Engineer: The target is subtilisin inhibitor 1 from Acorus calamus: MADQKASATRAPKNEWPEVVGLTAEEAQNRIKQDMGVVHFQVVPQGNYVTMDHRPQRVRIFIDPDNKVSRPPRIG

The starting binder is a nanobody of 117 residues: DVQLVESGGGVVQPGGSLRLSCVASGYTIGGNYNGWYRQAPGKEREKVAHILSDGYIYYADSAKGRFTISRDESKNTVYLQMNSLRPEDTAAYYCRAYVISTKKYYWGQGTLVTVSS

The two are predicted to dock like this:
Amino acid sequence: MADQKASATRAPKNEWPEVVGLTAEEAQNRIKQDMGVVHFQVVPQGNYVTMDHRPQRVRIFIDPDNKVSRPPRIG
Amino acid sequence: DVQLVESGGGVVQPGGSLRLSCVASGYTIGGNYNGWYRQAPGKEREKVAHILSDGYIYYADSAKGRFTISRDESKNTVYLQMNSLRPEDTAAYYCRAYVISTKKYYWGQGTLVTVSS
Repeated sequence: MADQKASATRAPKNEWPEVVGLTAEEAQNRIKQDMGVVHFQVVPQGNYVTMDHRPQRVRIFIDPDNKVSRPPRIG
Repeated sequence: DVQLVESGGGVVQPGGSLRLSCVASGYTIGGNYNGWYRQAPGKEREKVAHILSDGYIYYADSAKGRFTISRDESKNTVYLQMNSLRPEDTAAYYCRAYVISTKKYYWGQGTLVTVSS
């Protein structure tokens, strides 16, 4: 019996293209289902963001309709 | 002052194509949000597509594979190429911008598209 692994470990999810077009609140709720501790930064049009990377942060960029404008990513 | 003027609407048969133009004045379109929206009679205005300052493009499910948003900074113009048009694409089409320098969003006055035999 050589098979001792139950299943292959998946790479952790690091982006959420499926939430584009949702409100920021809906997107946050969806992302929380995939992550434990997470910090959100909602970024409106025209706002600058820092160039740093944080493993527990997800930036949510929104369009003028308060809808997610591009896939959120960890960073 | 900021102004957006749409053109290119008209009457077209199903399966046809139209190219909408949105000429911007009072700011440079590069580096700003631009979107195309539409409103059919009796319906809420809905986003069809947008292009972000860095070129990221979004299409609504109803537009994917048929419509293409683009911009030409030398003409300060945003385009919506609409192919394989269907009667349900009949609507007033509006250009929208968020202009970083003014911190405001703007609408054009709209151009009418009718898809009918």

Where do they meet?

Analyst: The site is mostly target loops: Gln45 and Gly46, Asp63 to Asp65, and Ser69 to Pro71, with Phe61 on a strand. The binder approaches with all three CDR loops and some framework. Numbering is sequential along each chain, not by an antibody scheme. The structures and binding effects are plausible, but all are computed rather than measured.

Engineer: Does D54E make the binder bind the target better?

Analyst: No, it is predicted to bind worse. Asp54, in the binder's CDR2, forms a salt bridge with target Arg70. Glutamate keeps the charge and adds a methylene, yet the mutant has no reliable pose, which suggests that reach matters as well as charge.

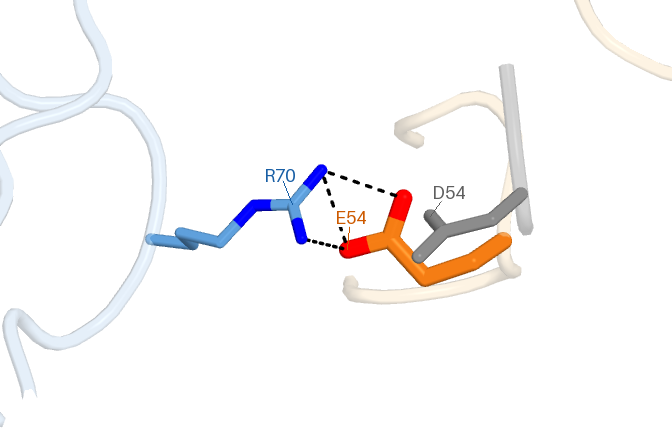
D54E beside target Arg70, with the old side chain gray, the new one orange and the target blue. The close-ups each come from a single predicted structure, whose polar contacts are dashed; some don't hold up in repeat predictions, and the text doesn't count them.

Engineer: After H50D, how well does this binder bind?

Analyst: Less well than before, the prediction says. His50 in CDR2 rests against target Ser69 and hydrogen-bonds to its backbone. The mutant cannot be placed with confidence. Aspartate is shorter and may bring unwelcome negative charge near target Asp63.

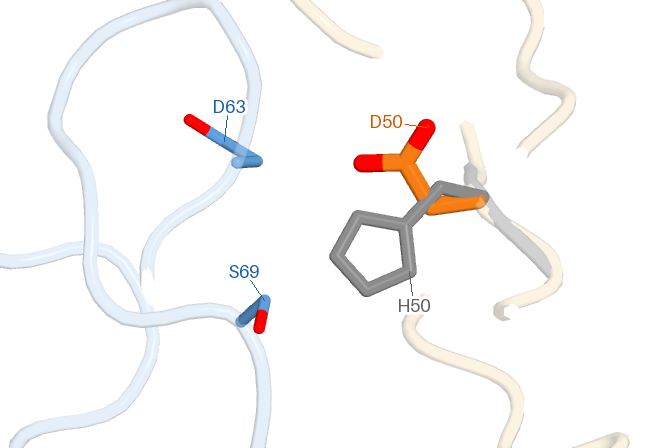
H50D laid onto the parent pose, with target Asp63 and Ser69.

Engineer: Is binding diminished in the Y56L mutant?

Analyst: Yes, predicted binding is diminished. The CDR2 tyrosine lies against target Arg70 and Pro71, and with leucine the docking is uncertain. A flat ring may suit arginine and proline better than a branched chain does.

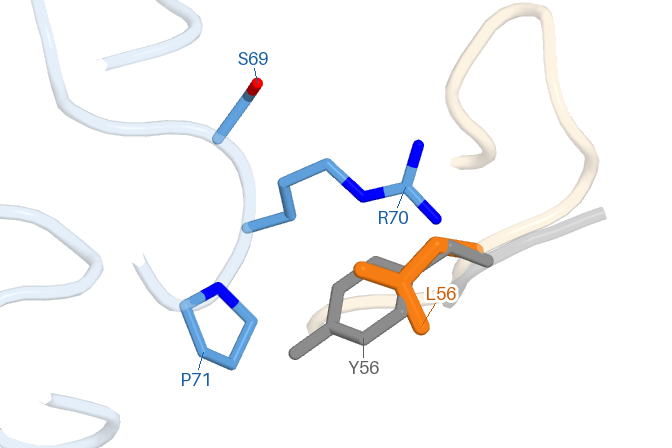
Y56L laid onto the parent pose, with target Ser69, Arg70 and Pro71.

Engineer: In the model, does Y33S tighten or loosen the complex?

Analyst: It loosens the modelled complex. Tyr33 in CDR1 spans target Gln45, Asp63 and Pro64. Serine is probably too small to bridge those two loops, though there is no dependable pose to check.

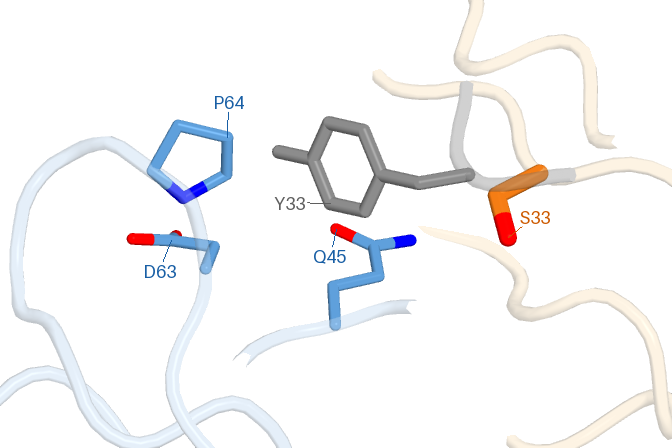
Y33S with target Gln45, Asp63 and Pro64.

Engineer: Is combining Y33F, H50Q and Y56H harmful or helpful?

Analyst: Harmful, by prediction. It removes a hydroxyl from the ring beside target Asp63, replaces the imidazole at Ser69 and shrinks the ring against Arg70. No clear binding arrangement emerges, and the blame cannot be divided among the changes.

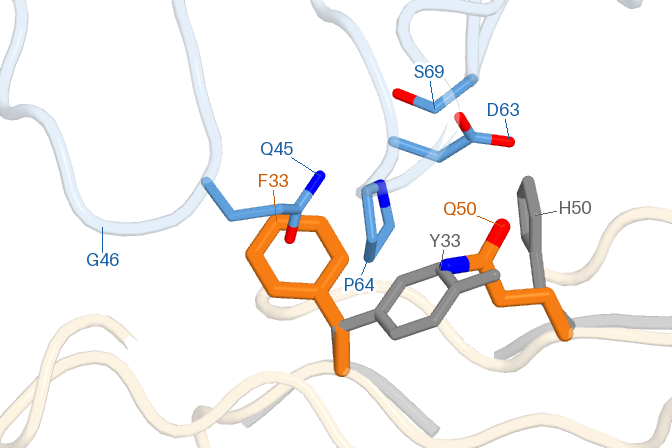
Y33F and H50Q laid onto the parent pose, with target Gln45, Gly46, Asp63, Pro64 and Ser69.

Engineer: How would Y33S, Y56D and I100D together change engagement with the target?

Analyst: They weaken predicted engagement, leaving the pose unresolved. Two binder rings go, along with the CDR3 isoleucine that touches target Gly46. Exchanging packing surface for carboxylates may be costly, but Y33S is already unfavorable alone.

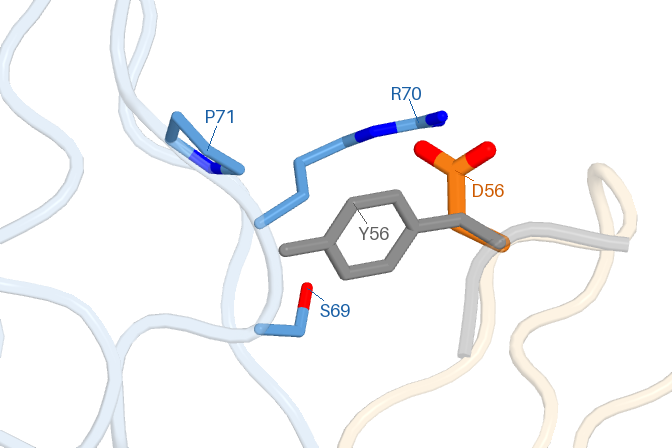
Y56D laid onto the parent pose, with target Ser69, Arg70 and Pro71.

Engineer: Does D54N improve binding?

Analyst: No, computed binding goes down, with no trustworthy pose. Asparagine is about aspartate's size but cannot form the salt bridge to target Arg70. Taken with D54E, this suggests the position needs both the charge and the short chain. The starting design remains the parent sequence.

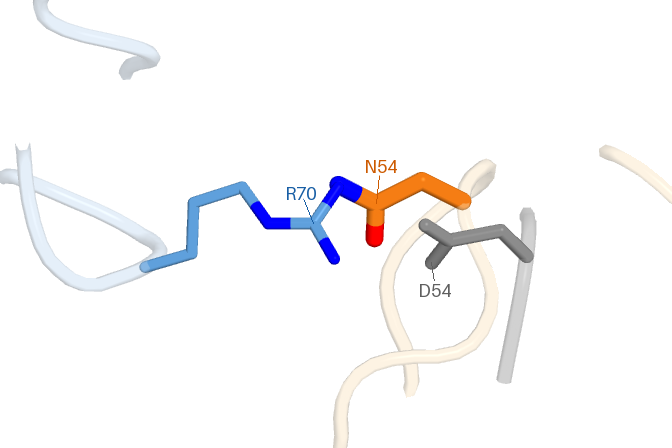
D54N laid onto the parent pose, with target Arg70.

Engineer: After Y98V, how well does it bind?

Analyst: Far better in the prediction, and this becomes the parent sequence. Tyr98 in CDR3 contacts target Gln45, whereas valine touches both Gln45 and Pro64. Binder Ile100 also reaches Gln45, and binder Lys103 gains a hydrogen bond to target Asn47. The compact side chain may let CDR3 settle closer in this background.

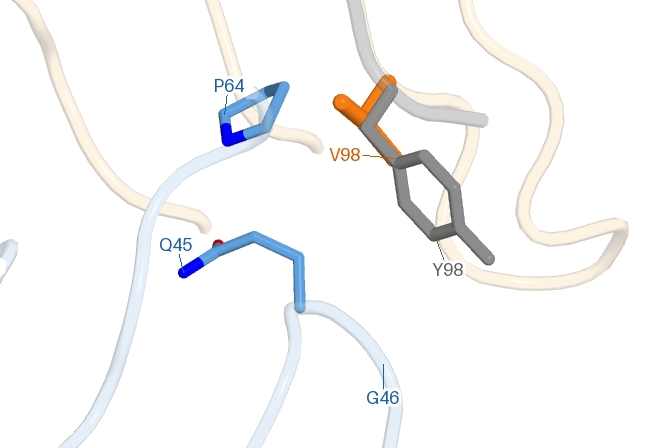
Y98V with target Gln45, Gly46 and Pro64.

Engineer: Is binding diminished in the Y105N mutant?

Analyst: Yes, it is expected to fall. Tyr105 in CDR3 leans on target Pro64, which asparagine only grazes. Binder Ser53 gains a hydrogen bond to target Gln45, but that apparently fails to offset the losses: binder Tyr33 and Tyr37 stop packing against target Asp63 and Asp65 respectively, and the Lys103 bond disappears.

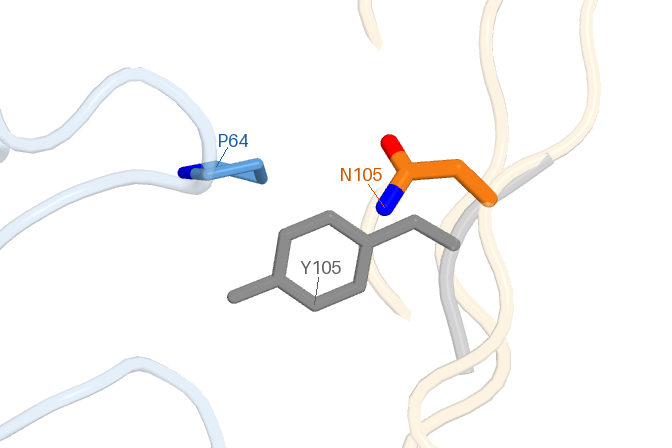
Y105N with target Pro64.

Engineer: Does L52A tighten or loosen the complex?

Analyst: It loosens the modelled complex greatly. Leu52 in CDR2 fits against target Ser69 and Arg70, and the alanine mutant finds no convincing pose. Trimming it to a methyl may leave a gap that this parent sequence cannot close.

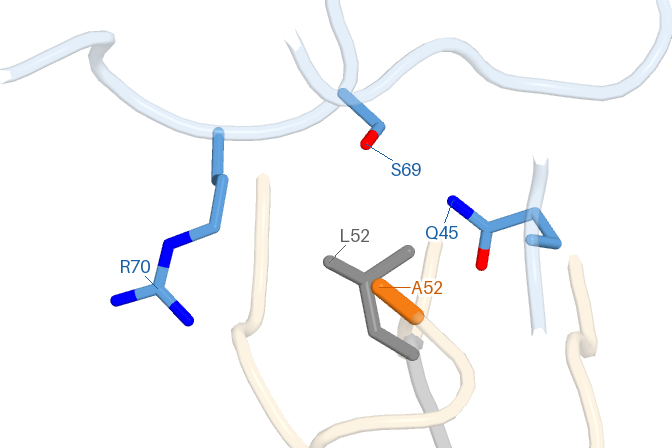
L52A with target Gln45, Ser69 and Arg70.

Engineer: Is K103G harmful or helpful?

Analyst: It is predicted to be harmful. The CDR3 lysine hydrogen-bonds to target Asn47, while glycine makes no lasting contact, and binder Tyr33 slips off target Asp63. Both the missing bond and a floppier loop could contribute.

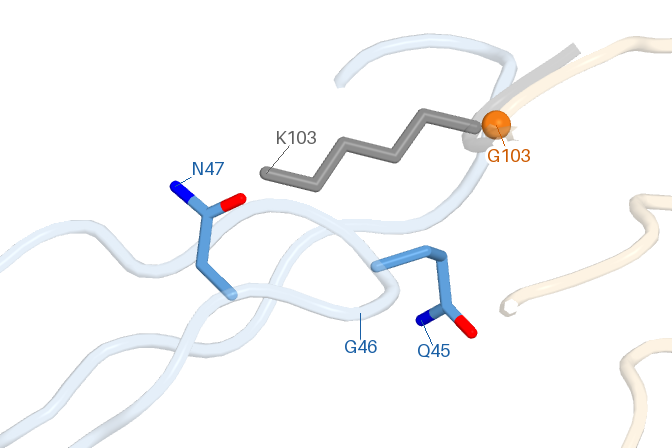
K103G with target Gln45, Gly46 and Asn47.

Engineer: How would L52A, V98Y and Y105N together change engagement?

Analyst: They strengthen predicted engagement, and all three pass into the parent sequence. Ala52 gives up leucine's packing and only brushes target Gln45 and Arg70, Asn105 hardly reaches Pro64, and the restored Tyr98 keeps valine's contacts with Gln45 and Pro64. Binder Ser53 now hydrogen-bonds to target Gln45 through both backbone and side chain, and to the backbone of Gly46. Meanwhile binder Tyr37 leaves target Asp65, and binder His50 loses its bond to Ser69.

L52A and Y105N each hurt alone, and V98Y undoes an earlier gain, so the effects do not simply add. Together they may let the binder shift toward Gln45, but no single change earns the credit.

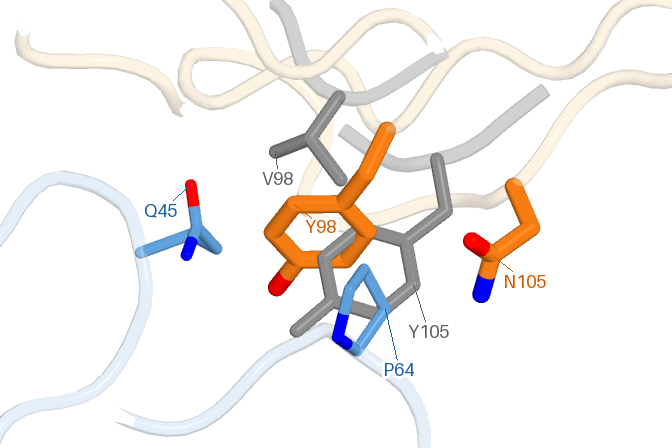
V98Y and Y105N with target Gln45 and Pro64.

Engineer: Is binding diminished with Y33N, Y56T and N105I?

Analyst: Yes, sharply, according to the prediction, and the pose becomes uncertain. The binder loses one ring against target Gln45, Asp63 and Pro64 and another against Arg70, while isoleucine replaces an asparagine at the edge of Pro64. That fits the earlier ring losses, although the changes are not separated here.

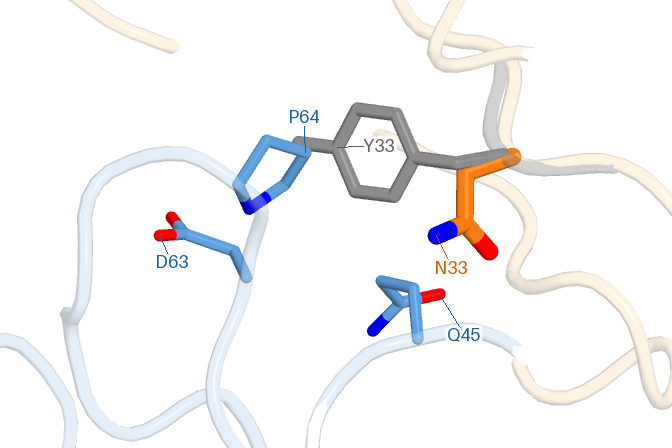
Y33N laid onto the parent pose, with target Gln45, Asp63 and Pro64.

Engineer: Does Y58G tighten or loosen the complex?

Analyst: It tightens the modelled complex and joins the parent sequence. Tyr58 in CDR2 touches target Val20, while glycine has no steady partner. Binder framework residue Lys47 adds packing against target Asp63, its salt-bridge partner. Removing the ring may ease that approach, but the contacts explain the gain only partly.

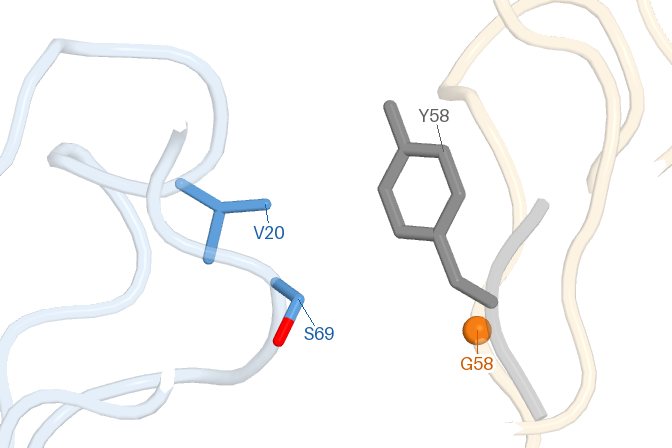
Y58G with target Val20 and Ser69.

Engineer: Is Y98I harmful or helpful?

Analyst: Very harmful, by prediction. Isoleucine keeps tyrosine's contact with target Pro64 but loses Gln45. Binder Ser53 drops a hydrogen bond to Gln45, and binder Tyr33 and Lys47 stop packing against target Asp63. Valine, also branched near the backbone, helps in an earlier background, so the shape needed here probably depends on the surroundings.

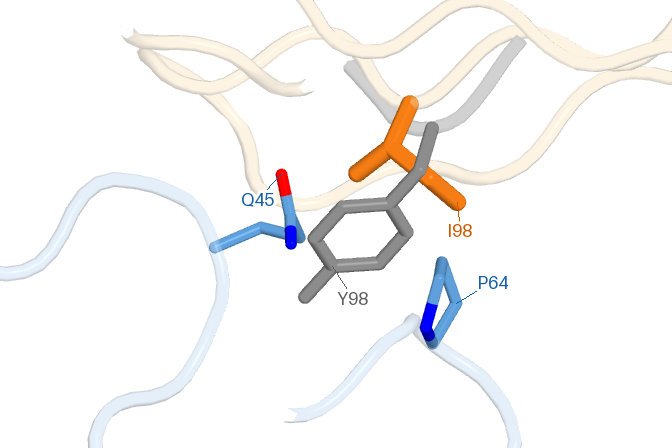
Y98I with target Gln45 and Pro64.

Engineer: How would Y98F change engagement?

Analyst: It leaves predicted engagement about unchanged. Phenylalanine covers target Gln45 and Pro64 as tyrosine does, so the hydroxyl appears dispensable. The parent sequence keeps Tyr98.

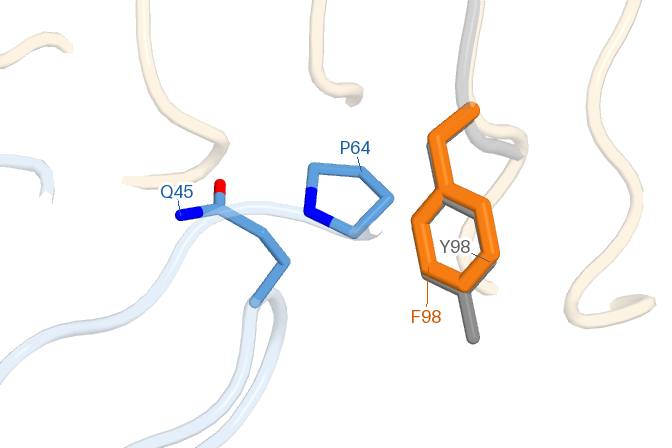
Y98F with target Gln45 and Pro64.

Engineer: Do I29V, I100V and N105Y make it bind better?

Analyst: No, it is predicted to bind far worse. Position 29 in CDR1 has no steady target contact either way. Val100 keeps target Gly46 but loses Gln45, while Tyr105 regains packing on Pro64 and hydrogen-bonds to its backbone. Binder Lys47 and Arg96 lose their packing against target Asp63 and Pro64 respectively. The responsible change is unclear, but a locally richer contact does not guarantee a better interface.

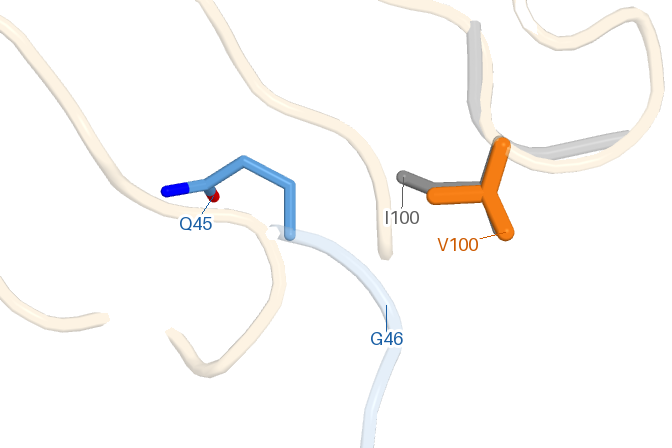
I100V with target Gln45 and Gly46.

Engineer: After Y98L, how well does it bind?

Analyst: About as well as before in the model, so the parent sequence stays. Leucine retains both target Gln45 and Pro64, though binder Lys47 loses its packing on Asp63. Compared with isoleucine, this suggests that reaching both residues matters more than having a ring.

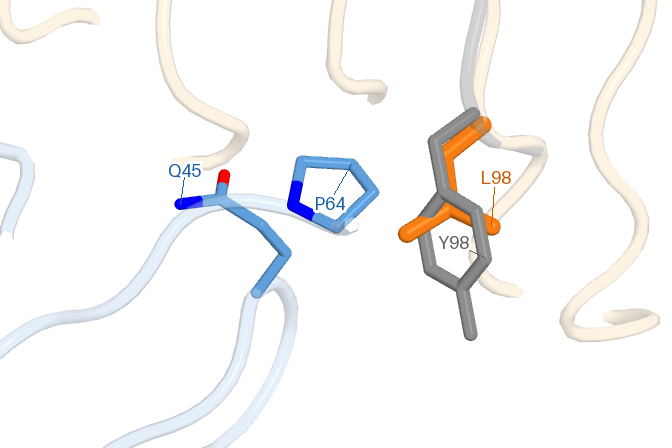
Y98L with target Gln45 and Pro64.

Engineer: Which design comes out best overall?

Analyst: The one carrying L52A, Y58G and Y105N, with position 98 back at tyrosine. It is predicted to bind far better than the start, with a confidently modelled interface: DVQLVESGGGVVQPGGSLRLSCVASGYTIGGNYNGWYRQAPGKEREKVAHIASDGYIGYADSAKGRFTISRDESKNTVYLQMNSLRPEDTAAYYCRAYVISTKKNYWGQGTLVTVSS

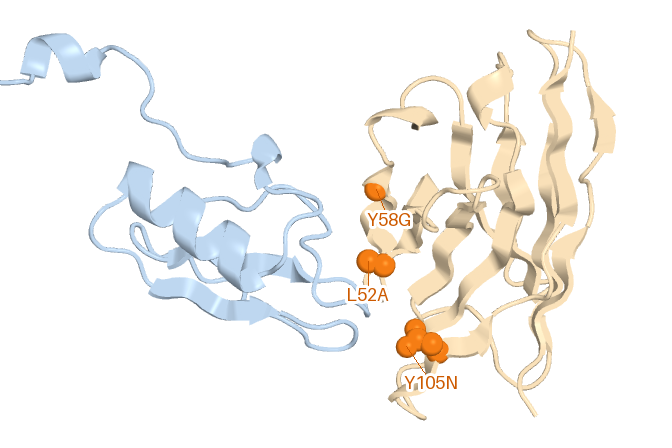
The whole final complex, with the target pale blue, the binder pale orange and side chains that differ from the start as orange spheres.

Engineer: What does this target want from a binder?

Analyst: The predictions favor complementary charges: binder Lys47 at target Asp63, binder Arg96 at target Asp65, and a short acid, binder Asp54, at target Arg70. Only the last pair is probed directly by a change.

They also favor aromatic rings at binder position 33, across target Gln45, Asp63 and Pro64, and at 56, against Arg70, with histidine at 50 beside Ser69. Position 98 needs a side chain that reaches both Gln45 and Pro64, as tyrosine, phenylalanine and leucine do in the final background. Binder Ile100 covers target Gln45 and Gly46, while binder Ser53 supplies hydrogen bonds to both. Glycine is favored over tyrosine at 58, but Ala52 and Asn105 are favored only in combination, alongside Tyr98.

The predictions argue against lengthening or neutralizing Asp54, putting aspartate at 50, stripping the rings from 33 or 56, and using isoleucine at 98 in the final design.